Minibinder variants against a bacterial type II secretion system protein E domain-containing protein

The starting design is a 90-residue minibinder: SFEFVLKIFEILKKVLKRYNMNVFVFIEDGNIYVVIKDDDGKPLVIVVTSFDKDGDPETRILVYKNNKDGDADDNKDLFKEIMEALMDID

Its target is a bacterial type II secretion system protein E domain-containing protein: MRLMDMGVEPYLVASTLIGSMAQRLVRKICPKCAAPYQPTAAEVPPDFGLKPGEKIFRGQGCEHCRKTGYRRRSGLYELLVMNDGVSKLINQRASVPDIIAASRESGLRLLREDGWMKVRNGITTVEEVLKCTAL

Predicted complex (target, then binder):
Amino acid sequence: MRLMDMGVEPYLVASTLIGSMAQRLVRKICPKCAAPYQPTAAEVPPDFGLKPGEKIFRGQGCEHCRKTGYRRRSGLYELLVMNDGVSKLINQRASVPDIIAASRESGLRLLREDGWMKVRNGITTVEEVLKCTAL
Amino acid sequence: SFEFVLKIFEILKKVLKRYNMNVFVFIEDGNIYVVIKDDDGKPLVIVVTSFDKDGDPETRILVYKNNKDGDADDNKDLFKEIMEALMDID
Repeated sequence: MRLMDMGVEPYLVASTLIGSMAQRLVRKICPKCAAPYQPTAAEVPPDFGLKPGEKIFRGQGCEHCRKTGYRRRSGLYELLVMNDGVSKLINQRASVPDIIAASRESGLRLLREDGWMKVRNGITTVEEVLKCTAL
Repeated sequence: SFEFVLKIFEILKKVLKRYNMNVFVFIEDGNIYVVIKDDDGKPLVIVVTSFDKDGDPETRILVYKNNKDGDADDNKDLFKEIMEALMDID
């Protein structure tokens, strides 16, 4: 592991970690040309969980955003707060799904899930979230 | 961009000013690593930044305990302080 090459012992990584943050940047919908629309099921991935009649937003493109529909950026975040249960699973080399499930008890929301919340709140688009959270 | 990594480092310098910090920066396999250690050589914060095909940053920040038995409340405050400072970056 590359961290061990820097003198970080494995037990120190697992036993001393108090939290981690993953960050991605997405473009924000331009506030001058933002407009609601109703996406088709084909326009969103299944894990978005599109509800009947749900509207989300896109930038139509204007001079303020140089016709892109986007202006400036926002962060997507994934926060892992360590606790004894999560630390134990990591030390035992438990599966990623088990570690995620345990971490959700302390409030973990994955990057892609944070992205979906921001799409629903009109901050960014499905396309931006897919670009930076593709599996 | 490299400018994004510098923004993160400047924020971390302010948040970690009360600690004696030893900072190591290197680039390997397309990742920029910023490793902040205490005087004992133990990690406080590790920042790993890479860039996607469009040049946008992908960052992970790892925060570690920095206490000698009995100072655990500072660790939760430290992580919260870092999170709040970095979540406003754009």

All structures and binding effects here are computed, not measured. Residues belong to the binder unless marked as the target's.

The binder's fourth strand pairs with a target strand, with Thr59, Ile61 and Val63 making backbone hydrogen bonds along target Ile18 to Gln23. Its second helix lies against target Ile18, Met21, Tyr77 and Leu79. This design is the first template, the best so far, against which variants are compared.

F26V+K42S+I61L changes two residues without stable target contacts, plus Ile61, which pairs with target Met21. Scoring suggests much poorer binding. Leu61 keeps the backbone pairing, but Val63 and Phe79 lose their packing against target Ile18. No single edit can be blamed.

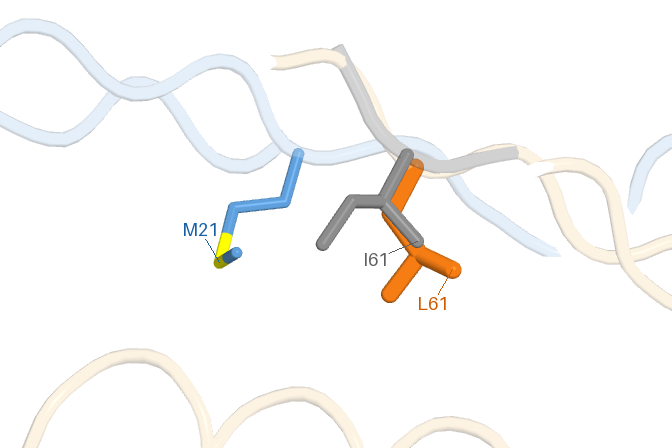
I61L beside target Met21, with the old side chain gray, the new one orange and target residues blue. The close-ups each come from a single predicted structure, whose polar contacts are dashed; the description keeps to bonds found in a majority of the models.

V63Y replaces a valine that pairs with target Ile18 and Gly19 and rests against the former. All told, the variant is predicted to bind more weakly. Tyr63 keeps these contacts, so they do not explain the drop.

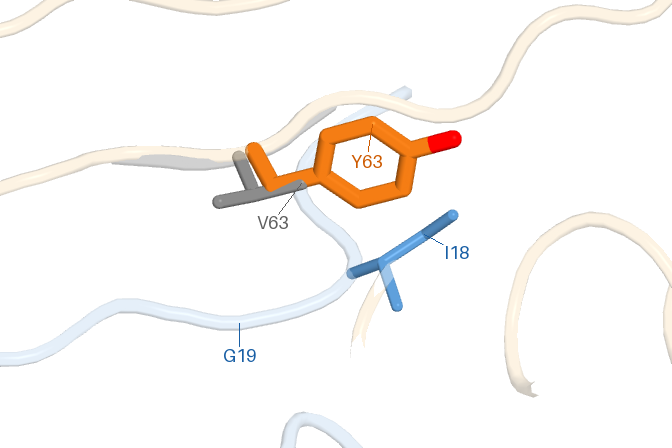
V63Y with target Ile18 and Gly19.

E58L removes a glutamate lying against target Arg24. The short version: likely no change in binding. Leu58 lies there too, and Asp52 gains a salt bridge to that arginine, perhaps supplying the nearby negative charge instead. The template stays.

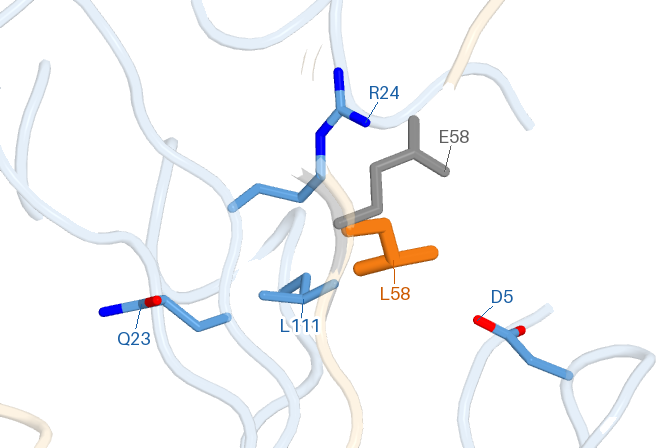
E58L with target Gln23 and Arg24.

I46H alters a third-strand residue with no lasting target contact. Binding probably deteriorates. His46 makes none either; a polar ring may suit the binder's sheet less well than a branched hydrophobe.

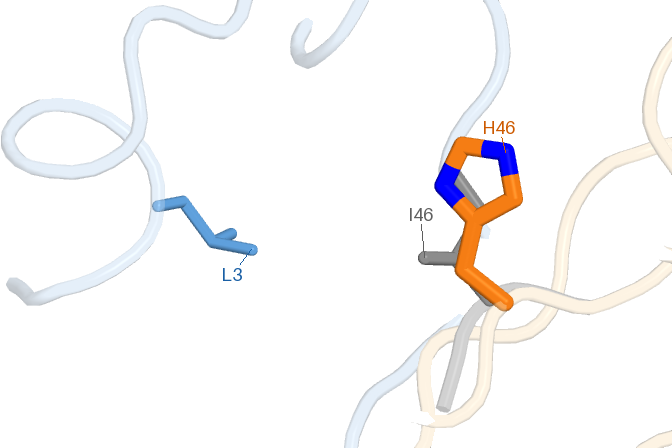
I46H near target Leu3.

In T59V+R60I+D90V, Thr59 pairs with target Gln23, Arg60 hydrogen-bonds to target Ser20 and forms a salt bridge with target Glu78, and Asp90 grazes target Arg73. Scoring suggests better binding, and this becomes the template. Val59 keeps the pairing, Ile60 nestles against target Leu3, Met6 and Ala22, and Val90 meets target Ser74. Asn31 also gains a hydrogen bond to the target Met6 backbone, and Val48 reaches target Val8. Covering this hydrophobic patch plausibly outweighs the lost polar bonds, though the edits share the credit.

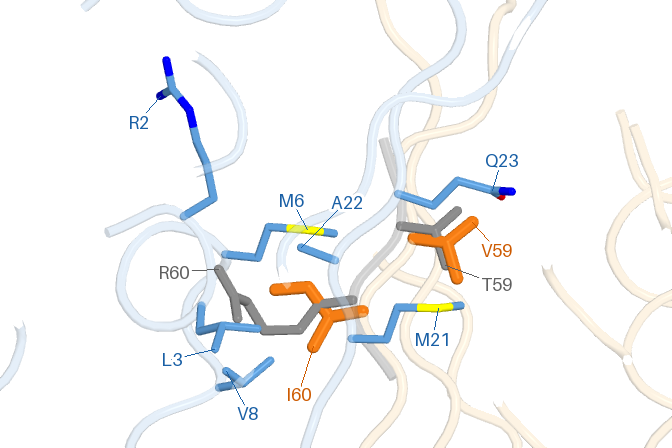
R60I and T59V with target Leu3, Met6, Ala22 and Gln23.

F26K replaces a first-strand ring that now brushes target Tyr11. All told, predicted binding is weaker. Lys26 holds no target contact, and the Asn31 hydrogen bond disappears. The ring may support this face of the sheet.

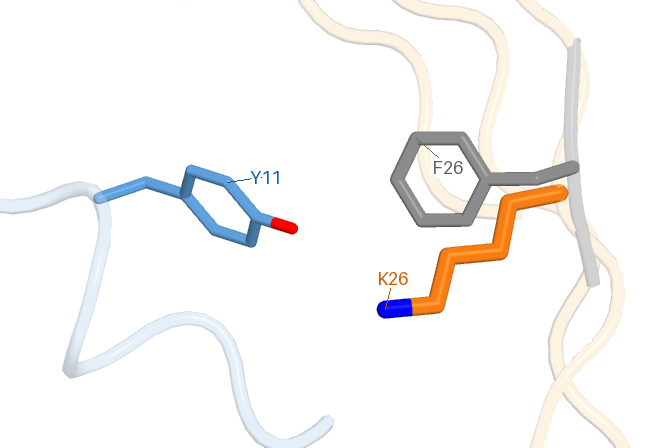
F26K near target Tyr11.

F26I puts a branched hydrophobe at the same spot beside target Tyr11. The short version: likely worse binding. Ile26 makes similarly faint contact, so hydrophobicity alone seems insufficient, and the ring's size or shape may matter.

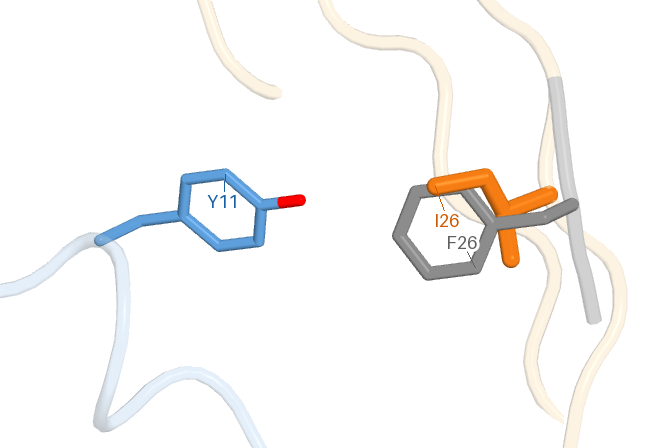
F26I near target Tyr11.

I11S+D77K changes one residue in each helix, neither in regular contact with the target. Binding probably improves, and both edits carry forward. The new side chains also stay clear of the target, while Ile89 gains a backbone hydrogen bond to target Gln23. The effect appears indirect, and the contacts offer little explanation.

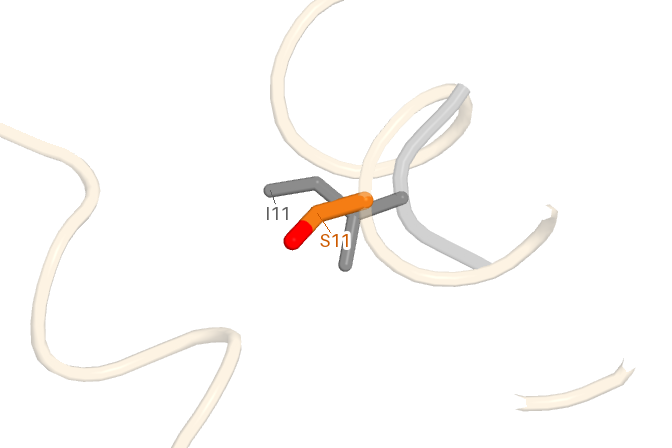
I11S, with no target residue close enough to draw.

In F26E+E58D+L62N, Phe26 skims target Tyr11, Glu58 now forms a salt bridge with target Arg24, and Leu62 rests against target Leu17. Scoring suggests poorer binding. Asp58 bridges to target Arg2 and Arg24, and Asn62 adds a hydrogen bond to target Ser20, but Glu26 makes no contact, and Met87 and Ile89 lose backbone hydrogen bonds to the target. Losing Phe26 could be enough, given its single edits.

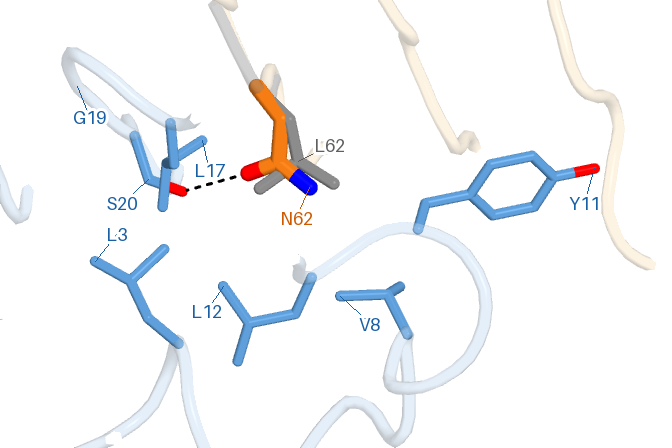
L62N with target Leu17 and Ser20.

F4Y adds a hydroxyl to a first-helix ring that only lightly contacts target Gln23 and Leu25. All told, the variant is predicted to bind more strongly, and it becomes the template. Tyr4 hydrogen-bonds to target Gln23 and settles against target Leu25. Tyrosine seems suited to this mixed polar and nonpolar spot, even though Asp54 loses its salt bridge to target Lys131.

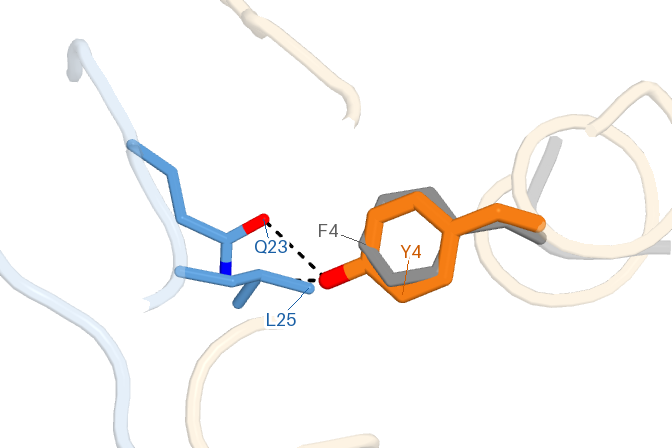
F4Y with target Gln23 and Leu25.

D56W removes a salt bridge to target Arg73. The short version: likely no change in binding, so Asp56 stays. Trp56 spreads over target Leu25, Arg27 and Arg73, and this packing may simply offset the lost charge pair.

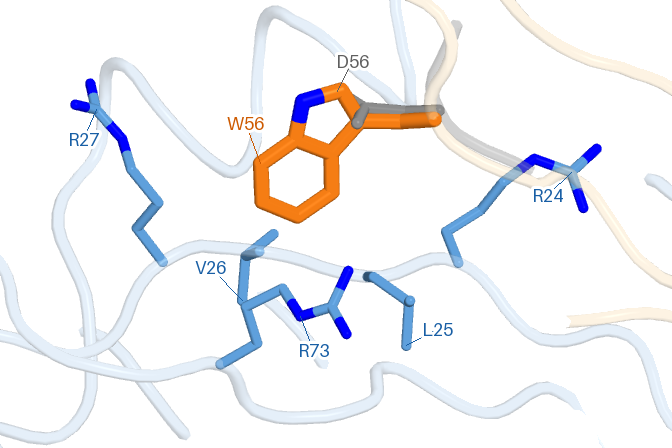
D56W with target Leu25, Arg27 and Arg73.

I61L returns alone, at the position paired with target Met21. Binding probably persists unchanged, and the template stands. Leu61 keeps the pairing and adds side-chain contact with that methionine. This points toward F26V or K42S in the first variant's decline, although the template has since changed.

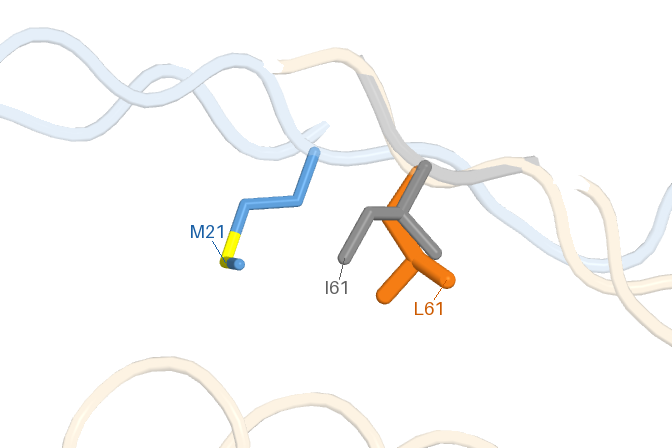
I61L alone, beside target Met21.

V48G+L86Y+M87L changes residues resting on target Val8, Met21 and Tyr77, respectively. Scoring suggests far poorer binding. Gly48 loses its contact, Leu87 keeps its own, and Tyr86 hydrogen-bonds to target Gln23 while Tyr4 stops doing so. The Asn31 hydrogen bond and the contact of Tyr33 with target Tyr11 also go. Glycine may loosen the sheet, and the two tyrosines may compete.

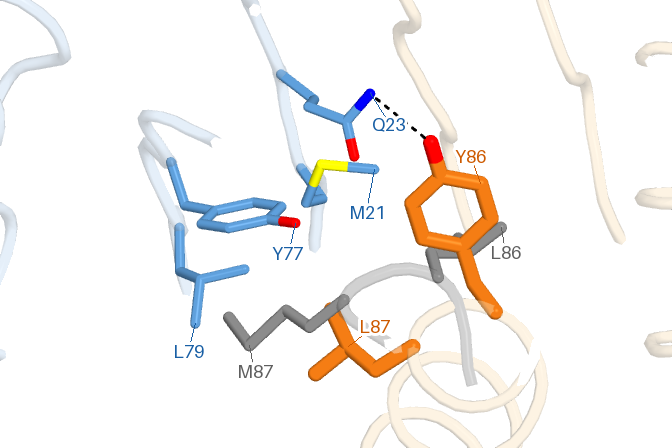
L86Y and M87L with target Met21, Gln23 and Tyr77.

In E28K+L86Y, Glu28 lies at the fringe of target Tyr11 and Leu86 against target Met21. All told, predicted binding is much weaker. Lys28 gains a salt bridge to target Glu9, but Tyr33 and Ile46 come away from target Tyr11. Tyr86 again takes over the bond to target Gln23 from Tyr4. The repeat casts suspicion on L86Y without isolating it.

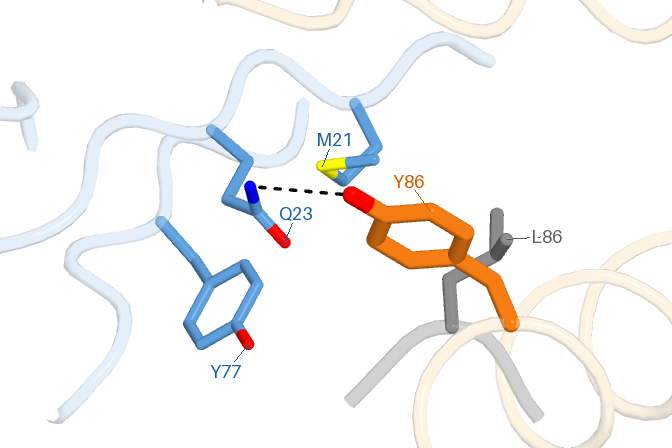
L86Y with target Met21, Gln23 and Tyr77.

In E58Y+Y64A, Glu58 contacts target Met6 and bridges to target Arg24, while Tyr64 covers target Thr16 and Leu17 and hydrogen-bonds to the target Tyr11 backbone. The short version: likely much worse binding. Tyr58 retains only packing against the arginine, Ala64 scarcely reaches the target, and Asn31, Tyr33 and Val48 lose contacts. Since position 58 tolerated leucine earlier, removing the Tyr64 ring is the likelier cause.

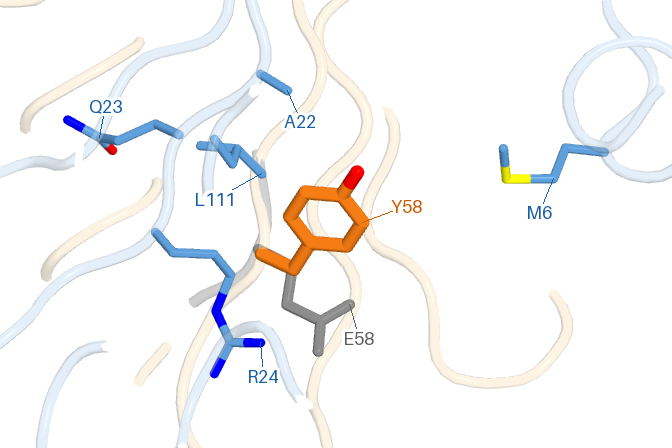
E58Y with target Met6 and Arg24.

In N31I+L62V+N75W, Asn31 hydrogen-bonds to the target Met6 backbone, Leu62 meets target Leu17, and Asn75 lies against target Ile18. Binding probably deteriorates sharply. Ile31 cannot make that hydrogen bond, the shorter Val62 makes only glancing contacts, and Trp75 finds no new partner. Either loss could contribute, but the edits are not separated.

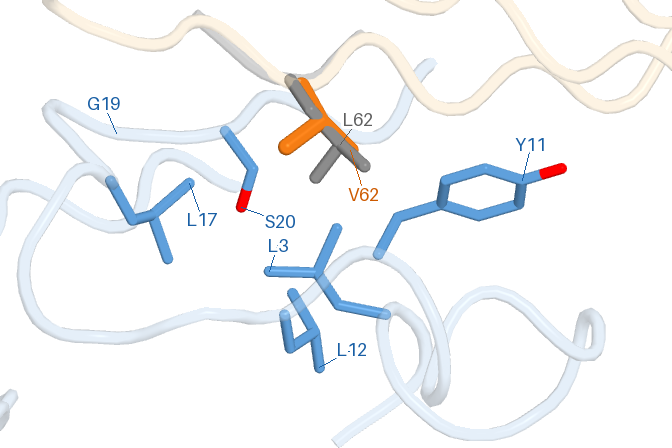
L62V with target Leu17, Gly19 and Ser20.

The best design overall carries F4Y+I11S+T59V+R60I+D77K+D90V, with a confidently modelled interface and far better predicted binding than the start: SFEYVLKIFESLKKVLKRYNMNVFVFIEDGNIYVVIKDDDGKPLVIVVTSFDKDGDPEVIILVYKNNKDGDADDNKKLFKEIMEALMDIV

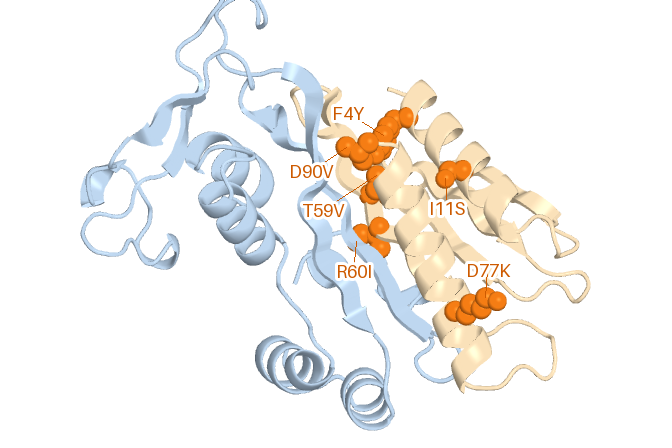
The final complex, with the target pale blue, the binder pale orange and side chains that differ from the start as orange spheres.

The predictions favor a binder that pairs its strand, through positions 59, 61 and 63, with target Ile18 to Gln23 and covers the nonpolar surface on either side. That means a hydrophobe such as Ile60 over target Leu3, Met6 and Ala22, Val48 at target Val8, Leu62 and Tyr64 at target Leu17, and Phe79, Met83, Leu86 and Met87 along the helix. Tyrosine suits position 4, bonding to target Gln23, and Asn31 offers a polar partner for the target Met6 backbone, though its value is not isolated. Leucine at 58 or 61 and tryptophan at 56 appear tolerated without gain.

The predictions argue against replacing Phe26, despite its slight target contact, and against histidine at 46 or tyrosine at 63. On the less direct evidence of combined edits, they also disfavor tyrosine at 86 and smaller side chains at 48, 62 and 64. Added salt bridges or hydrogen bonds do not by themselves signal better predicted binding, particularly when packing around target Val8 and Tyr11 is lost.